Antibody Fv variants against a competence protein from Bacillales

The site on this competence protein from Bacillales posed a mixed chemical problem. Its strands presented aliphatic, aromatic and methionine side chains, while the adjoining loops carried carboxylates. An antibody Fv had to cover the nonpolar surface while leaving those charges, and any exposed backbone, with either water or a suitable partner. All the structures and effects described here came from computation, and none was measured in an experiment.

The target sequence was: MEIKRNHIINEKTILFYGVLYKNGEIFTKVMEGDDMFLVAMTPLQFINRSLIKFGSDLKGALNSSKKLLGKNQKKYPIKISSSLDIYLFPTKSIKREDCVWFALNHVKGSRAVGVKYTNVFLNDGHMITIEMKESSFRNKWKDTQDLRDMIIYNTQHSLNILVDHKKGIHIMEVKGKYRCRMPKENKKVQENKNNL

The starting Fv was: VH: QVQLQQSGPRLVRPSQTLSLTCAISGDSVTNKQNSWNWIRQSPSRGLEWLGYTSVGAIIINDYAVSVKSRITVNPDTSRNQFTLQLNSVTPEDTALYYCARQDLNSAFDYWGQGTLVTVSS VL: QSALTQPASVSGSPGQSITISCTGTSSLVGNTKFISWYQQHPDKAPKVLLYYVTKRASGVSSRFSGSKSGNTASLTISGLQAEDQADYHCSSRMRFESRVFGGGTKLTVL

Co-folded model of the target and the binder:
Amino acid sequence: MEIKRNHIINEKTILFYGVLYKNGEIFTKVMEGDDMFLVAMTPLQFINRSLIKFGSDLKGALNSSKKLLGKNQKKYPIKISSSLDIYLFPTKSIKREDCVWFALNHVKGSRAVGVKYTNVFLNDGHMITIEMKESSFRNKWKDTQDLRDMIIYNTQHSLNILVDHKKGIHIMEVKGKYRCRMPKENKKVQENKNNL
Amino acid sequence: QVQLQQSGPRLVRPSQTLSLTCAISGDSVTNKQNSWNWIRQSPSRGLEWLGYTSVGAIIINDYAVSVKSRITVNPDTSRNQFTLQLNSVTPEDTALYYCARQDLNSAFDYWGQGTLVTVSS
Amino acid sequence: QSALTQPASVSGSPGQSITISCTGTSSLVGNTKFISWYQQHPDKAPKVLLYYVTKRASGVSSRFSGSKSGNTASLTISGLQAEDQADYHCSSRMRFESRVFGGGTKLTVL
């Protein structure tokens, strides 16, 4: 298995978790695209390094998720990059070595296996088995969808289109974006539900 | 060092389940660096990879499209072995079946001795 | 039938060099390094010769070499010997640890 030293989480990253390597080191085993490989750092180091590349850090990402979701927990999903649509969620406390991190966009579905296990269906028909109650998996998956939807919603609601029936359309600058169109029907943009 | 010892029936009737076992010595089925594979061989199809299991923080399985609806590969950590179950067999499943380890170099470096399985009435 | 195409047979005389090809798609051959080659004598399990296109497995003679150009991987056997008479299989990665084999090539030493 290939060992990478300078790898970054990207849009093809499916999941990763910690593994014990030689001499007691913990490396990250990564499923990405069609590849399996090791990254020569811990999962938290891998996440933080990737976040720094995108202009953030792990503490900031966790705090943002905590504020947006309004829950006190040890298993926060995090945003890696909104522009690349990369969101992660953990299966367990992020301090545990057996914690698996999933990328939201690569999870298609899940099914319970007994009381303790979940079969997770990935894109392109892959299936993996994790030791986690399905309801707990579904909750984390849902929280991550909610985080994504909140971030998208906040971005969309930063853009305002003012319609003055007497003077026409007003353009407002919100986060450097401008839009102008003639009013015909003004309907709210419906939230997009991401059902994977 | 590493040895893969196969066992299981050599004759299976159509519509039944083919079950084979591969016992591992010199390595562990839970070794997160390796994967545990089944491969079969026939004159008409040559070598055909069937599926694998990899055991770590998660259990990973994947299967060839041709058998995906009928196959299961299971690890058995208590006995340090892994199994093949192929349901609803037909005479076209007659083949020489191998278990094999896939190592860190993505190579099948250790193979079982092979089991010739005949599916016949 | 196989997604990896090998010639059904090749032949050569002792001392010659021969090349066995393995052709597939860009995803199976052109854009991957996970190409391996196996030697199989009659009534025996396959034995790994090469991995990562060019790397020889432990104990494999330097007479065996590998290369890749475009969507074709090649196994070259130099200084052909009688014991090289066997079947040869290429393999590539489909996804993760899933694999595919070529149809196999029977090498006859004349």

Numbering runs sequentially along each chain and follows no antibody scheme. Binder residues are marked VH or VL, and unmarked residues belong to the target. Each design was made from the best one so far, called the baseline, and compared with it.

In the starting model, CDR-H2 lay against the strands, with VH I58 among L15, Y17, V100, I128 and I130, and the backbone of VH I59 paired with that of T129. CDR-L3 placed VL F96 against M31 and M36, close to two arginines that faced target aspartates. CDR-H1 touched V19, and CDR-H3 met the target's N-terminus.

The first design combined VH L104->M with VL R93->Q and was predicted to bind far more weakly than the start. VH L104, in CDR-H3, had rested on M1 and shared a backbone hydrogen bond with it, while VL R93, in CDR-L3, had formed a salt bridge with D35. The variant could not be placed reliably on the target. Loss of the charge pair was a plausible cause, but its effect could not be separated from that of the more flexible methionine.

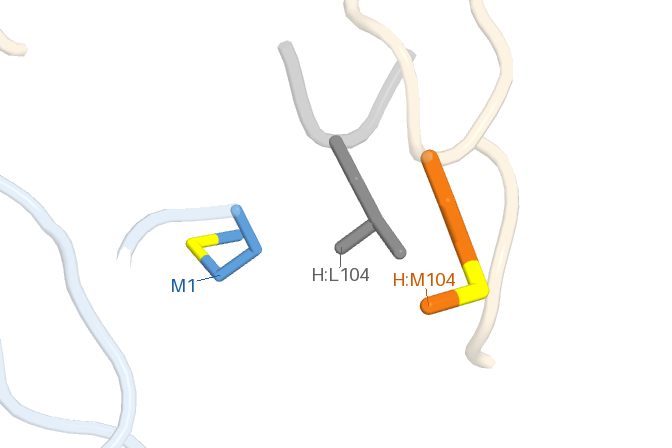
VH L104->M is shown beside target M1, with the old side chain in gray, the new one in orange and the target in blue. Dashes in these pictures mark polar contacts in a single prediction; a bond that most other predictions lack is treated as absent in the text.

Pairing VH I58->L with VL R95->K gave much weaker predicted binding as well. VH I58 had occupied the hydrophobic patch around Y17 and I128. VL R95 had lain against D34 and H126, with hydrogen bonds to H126 and the D124 backbone and a salt bridge to D124. No trustworthy complex emerged for the variant. Both substitutions look conservative, yet leucine moves a branch point and lysine lacks the broad guanidinium group, so either could have spoiled the fit.

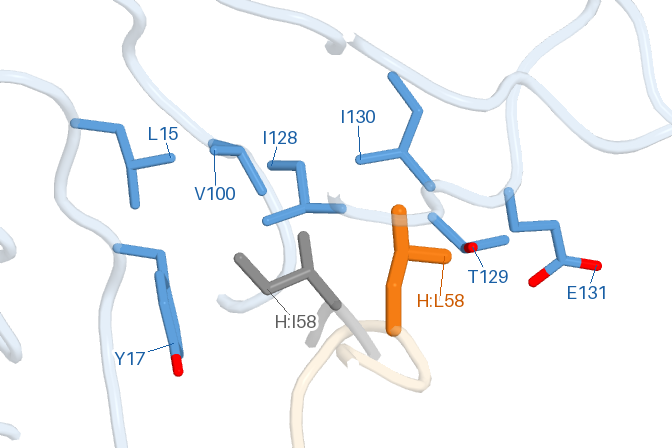
VH I58->L is laid onto the baseline pose among target L15, Y17, V100, I128 and I130.

VL R95->G, made alone, was predicted to bind far more weakly. Glycine removed the whole side chain that had engaged D124 and H126, and the binding mode became uncertain. This suggested that the arginine mattered in the starting interface, although added flexibility in CDR-L3 may have contributed.

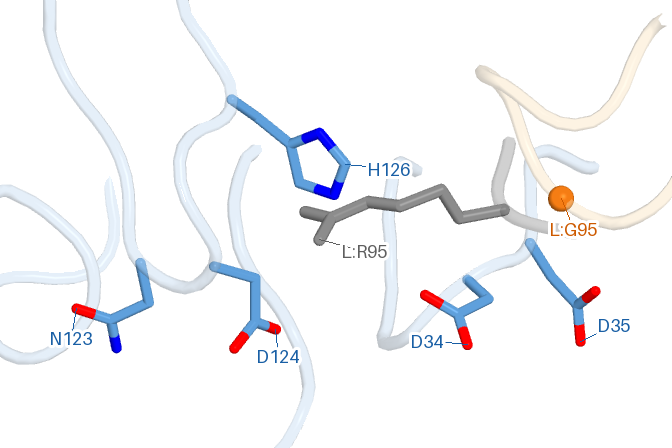
VL R95->G is shown with target D34, D35, D124 and H126.

With VL R95->Q, the Fv was again predicted to bind much more weakly, and its position on the target was poorly defined. Glutamine can donate hydrogen bonds and does not loosen the backbone as glycine does, but it is neutral and shorter than arginine. The likeliest reading of both single substitutions was that this baseline relied on the charge and reach of arginine toward D124.

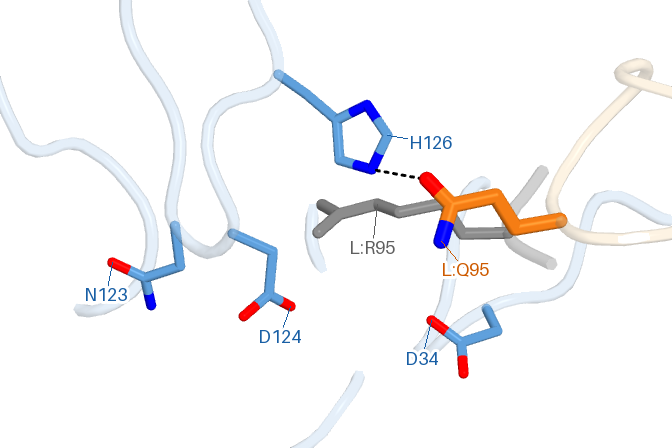
VL R95->Q appears near target D34, N123, D124 and H126.

VH L104->I left predicted binding essentially unchanged. Leucine had made both packing and backbone contacts with M1, whereas isoleucine only grazed it. The contacts did not explain why that loss cost so little. The starting Fv remained the baseline.

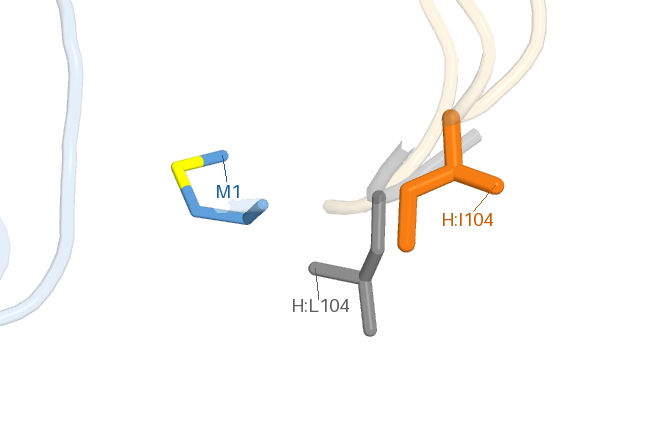
VH L104->I is shown next to target M1.

A design carrying VH I60->L and VH S106->E was predicted to bind far more tightly. In CDR-H2, the isoleucine had leaned on I128, and the leucine reached M31 instead. In CDR-H3, the serine had made no lasting contact, while the longer glutamate lay against M1. A better fit to the nonpolar strand surface and added contact at the N-terminus were both reasonable explanations, and neither substitution was tested alone. Both were carried into the new baseline.

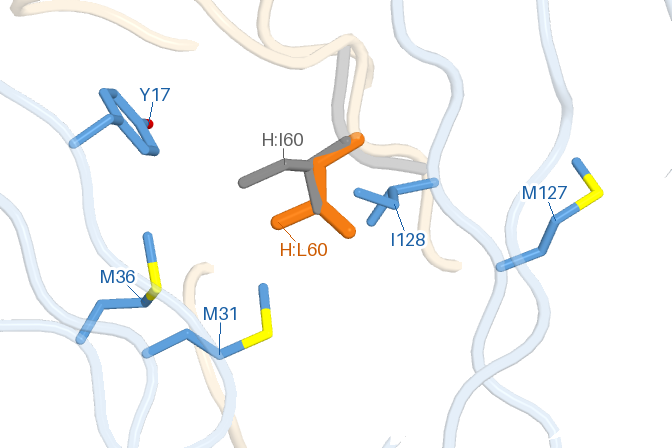
VH I60->L is shown among target Y17, M31, M36 and I128.

VH S54->G together with VL Y52->L was predicted to bind far more weakly than that baseline. VH S54, in CDR-H2, had only brushed K29, while VL Y52, in CDR-L2, had made a hydrogen bond to the backbone of M1. The variant gave no dependable model of the complex. A leucine side chain cannot supply that bond, but glycine might also have loosened CDR-H2, so the cause remained open.

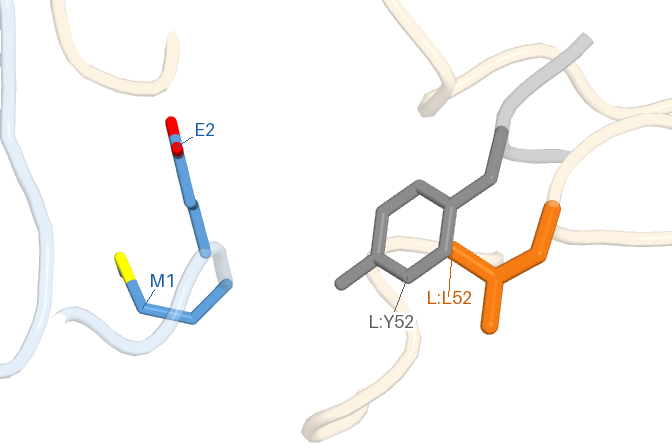
VL Y52->L appears beside target M1 and E2.

The single substitution VH Q33->L, in CDR-H1, produced a design predicted to bind much more tightly. Glutamine had hydrogen-bonded to the backbone of L20. Leucine gave up that bond and settled against V19 and L38, and the neighboring VH K32 regained a backbone hydrogen bond to K29 seen in the starting model. Covering these aliphatic side chains was apparently worth more than a polar contact for which water could compete. This design became the baseline.

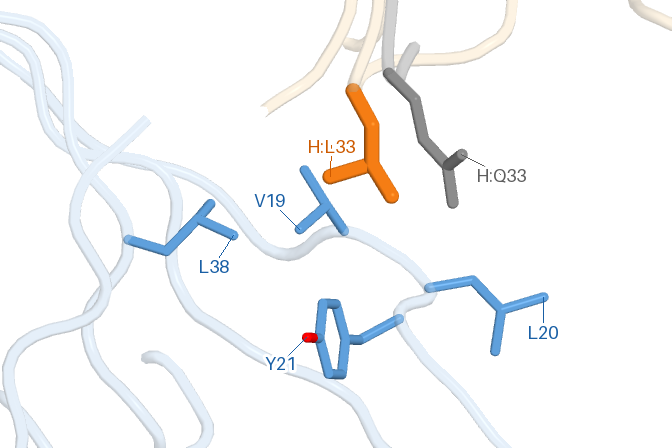
VH Q33->L is shown with target V19, L20, Y21 and L38.

VH A57->I was predicted to bind more weakly and was not kept. At this CDR-H2 position, isoleucine touched Y17 and D98 just as alanine had, while VH K32 lost its packing against V19. The extra bulk found no new partner and may have nudged CDR-H1 away from the target.

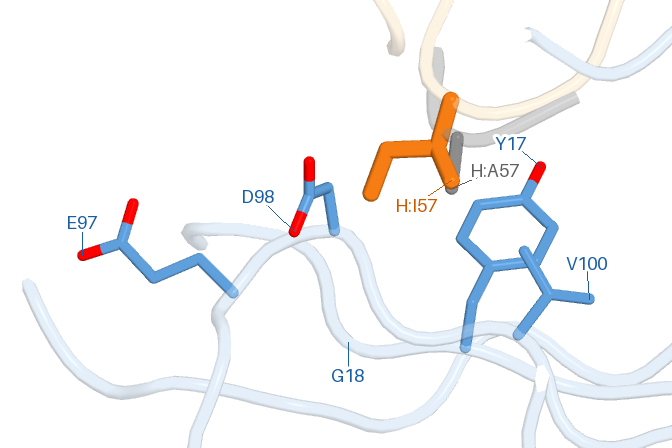
VH A57->I is shown near target Y17, G18, D98 and V100.

Combining VH L60->W with VL R95->H made no appreciable difference to predicted binding, so the baseline stood. VH L60 now contacted both M31 and I128, and tryptophan extended that footprint to M36, H126 and M127. VL R95 had packed against D34 and H126, whereas histidine scarcely reached D34. A gain at one position may have offset a loss at the other. Both could also have been nearly neutral, especially as the arginine no longer showed its salt bridge to D124 in this baseline.

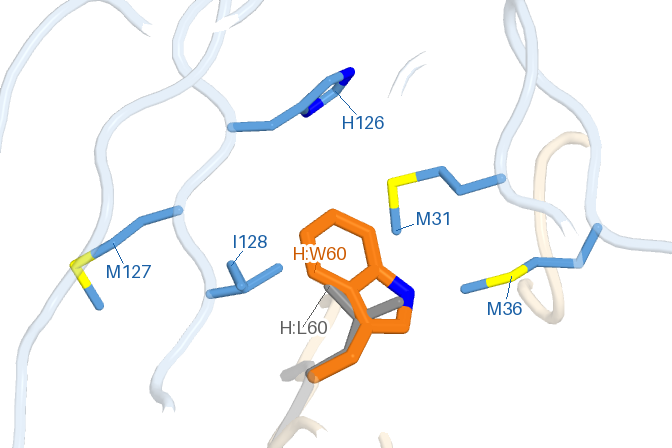
VH L60->W is shown with target M31, M36, H126, M127 and I128.

The design with VH L33->I and VL R95->S was predicted to bind far more weakly. Isoleucine lost the leucine's contacts with V19 and L38 and made only a glancing one with L20. Serine kept D34 but no longer reached H126. Branching close to the backbone may have kept isoleucine from the aliphatic patch, although the penalty could not be divided between the two substitutions.

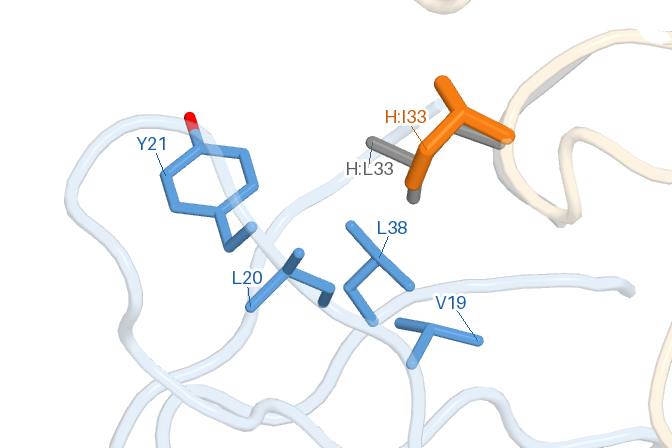
VH L33->I appears alongside target V19, L20, Y21 and L38.

VH L33->E on its own also weakened predicted binding greatly. Glutamate left V19 and L38 and merely skimmed L20 and Y21. A carboxylate is costly to strip of water and gains little from aliphatic neighbors. Taken with the glutamine and isoleucine variants, this pointed to a need for a nonpolar side chain, perhaps specifically one of leucine's shape.

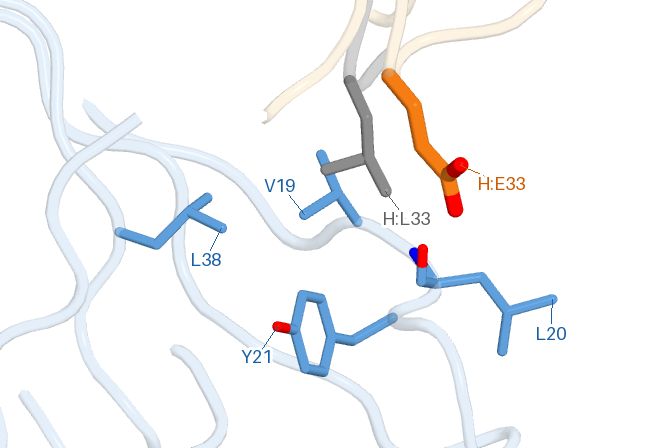
VH L33->E is shown near target V19, L20, Y21 and L38.

With VL F96->S, the Fv was predicted to bind much more weakly. The phenylalanine had spread across M31, D34, D35, M36 and H126, and its backbone had paired with that of D34. Serine retained only D35 and M36, with a new hydrogen bond to the M36 backbone. Elsewhere, VH L60 lost contact with I128 and VL Y52 lost its bond to M1, suggesting that the ring had helped seat both variable domains.

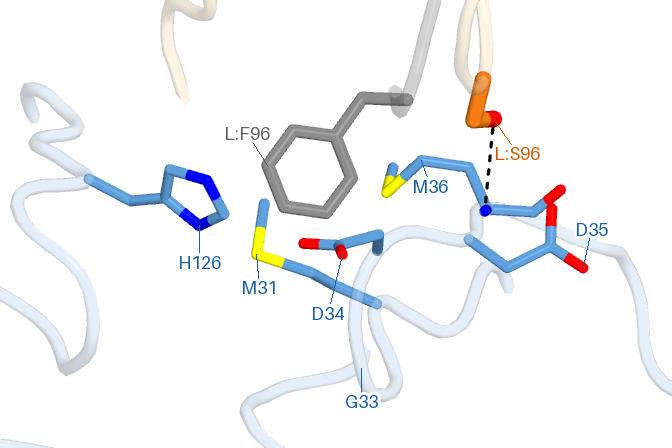
VL F96->S is shown among target M31, D34, D35, M36 and H126.

VH K32->G was predicted to bind more tightly and was kept. The lysine had lain against Y17 and V19 and hydrogen-bonded to the G18 backbone. Glycine preserved only the bond from its own backbone to K29, so the contacts at this position did not account for the gain. It may have let CDR-H1 relax, or avoided the cost of holding a charged, flexible side chain against a nonpolar surface.

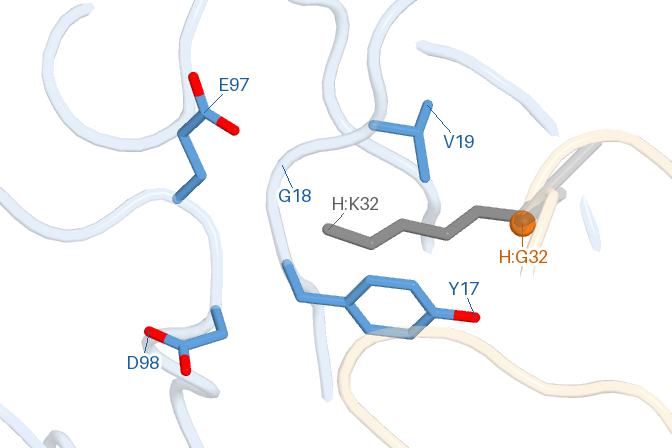
VH K32->G is shown with target Y17, G18, V19, E97 and D98.

That design was the best overall, with a confidently modelled interface, and it was predicted to bind far more tightly than the start. It carried VH K32->G, VH Q33->L, VH I60->L and VH S106->E, with VL unchanged.

Its sequence was: VH: QVQLQQSGPRLVRPSQTLSLTCAISGDSVTNGLNSWNWIRQSPSRGLEWLGYTSVGAIILNDYAVSVKSRITVNPDTSRNQFTLQLNSVTPEDTALYYCARQDLNEAFDYWGQGTLVTVSS VL: QSALTQPASVSGSPGQSITISCTGTSSLVGNTKFISWYQQHPDKAPKVLLYYVTKRASGVSSRFSGSKSGNTASLTISGLQAEDQADYHCSSRMRFESRVFGGGTKLTVL

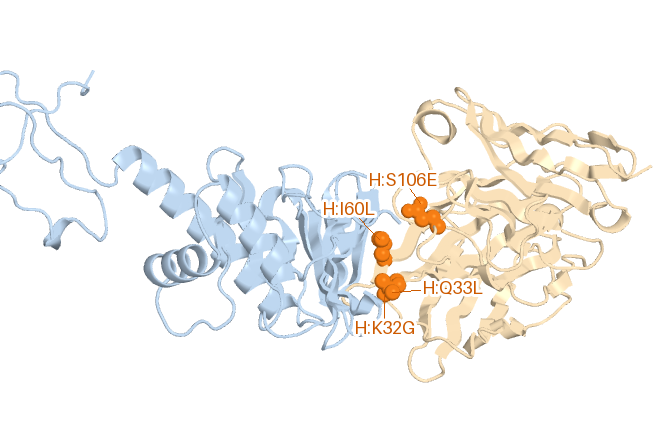
The final complex is shown with the target in pale blue, the Fv in pale orange and the side chains that differ from the start as orange spheres.

Taken together, the predictions favored well-fitted nonpolar side chains over the target's strands. The clearest cases were leucine at VH 33, which ended against V19 and Y21, and phenylalanine at VL 96, over M31 and M36. VH I58 and VH L60 covered the surface around I128, although neither position was varied alone. Small residues were preferred nearby, with glycine at VH 32 and alanine at VH 57. Backbone hydrogen bonds tied VH G32 to K29, VH I59 to T129 and VL F96 to D34.

Around that core, the favored model matched polar groups to partners. VL R93 paired with D35 and VL E97 with K29, while VH E106 and VL Y52 hydrogen-bonded to the backbone of M1. Arginine remained the best-supported choice at VL 95, beside D34 and H126, and VH 104 accepted either leucine or isoleucine in the starting background. The predictions argued against glutamine or glutamate at VH 33, a bulky branched residue at VH 57, glycine or glutamine at VL 95, and a small polar residue in place of the ring at VL 96.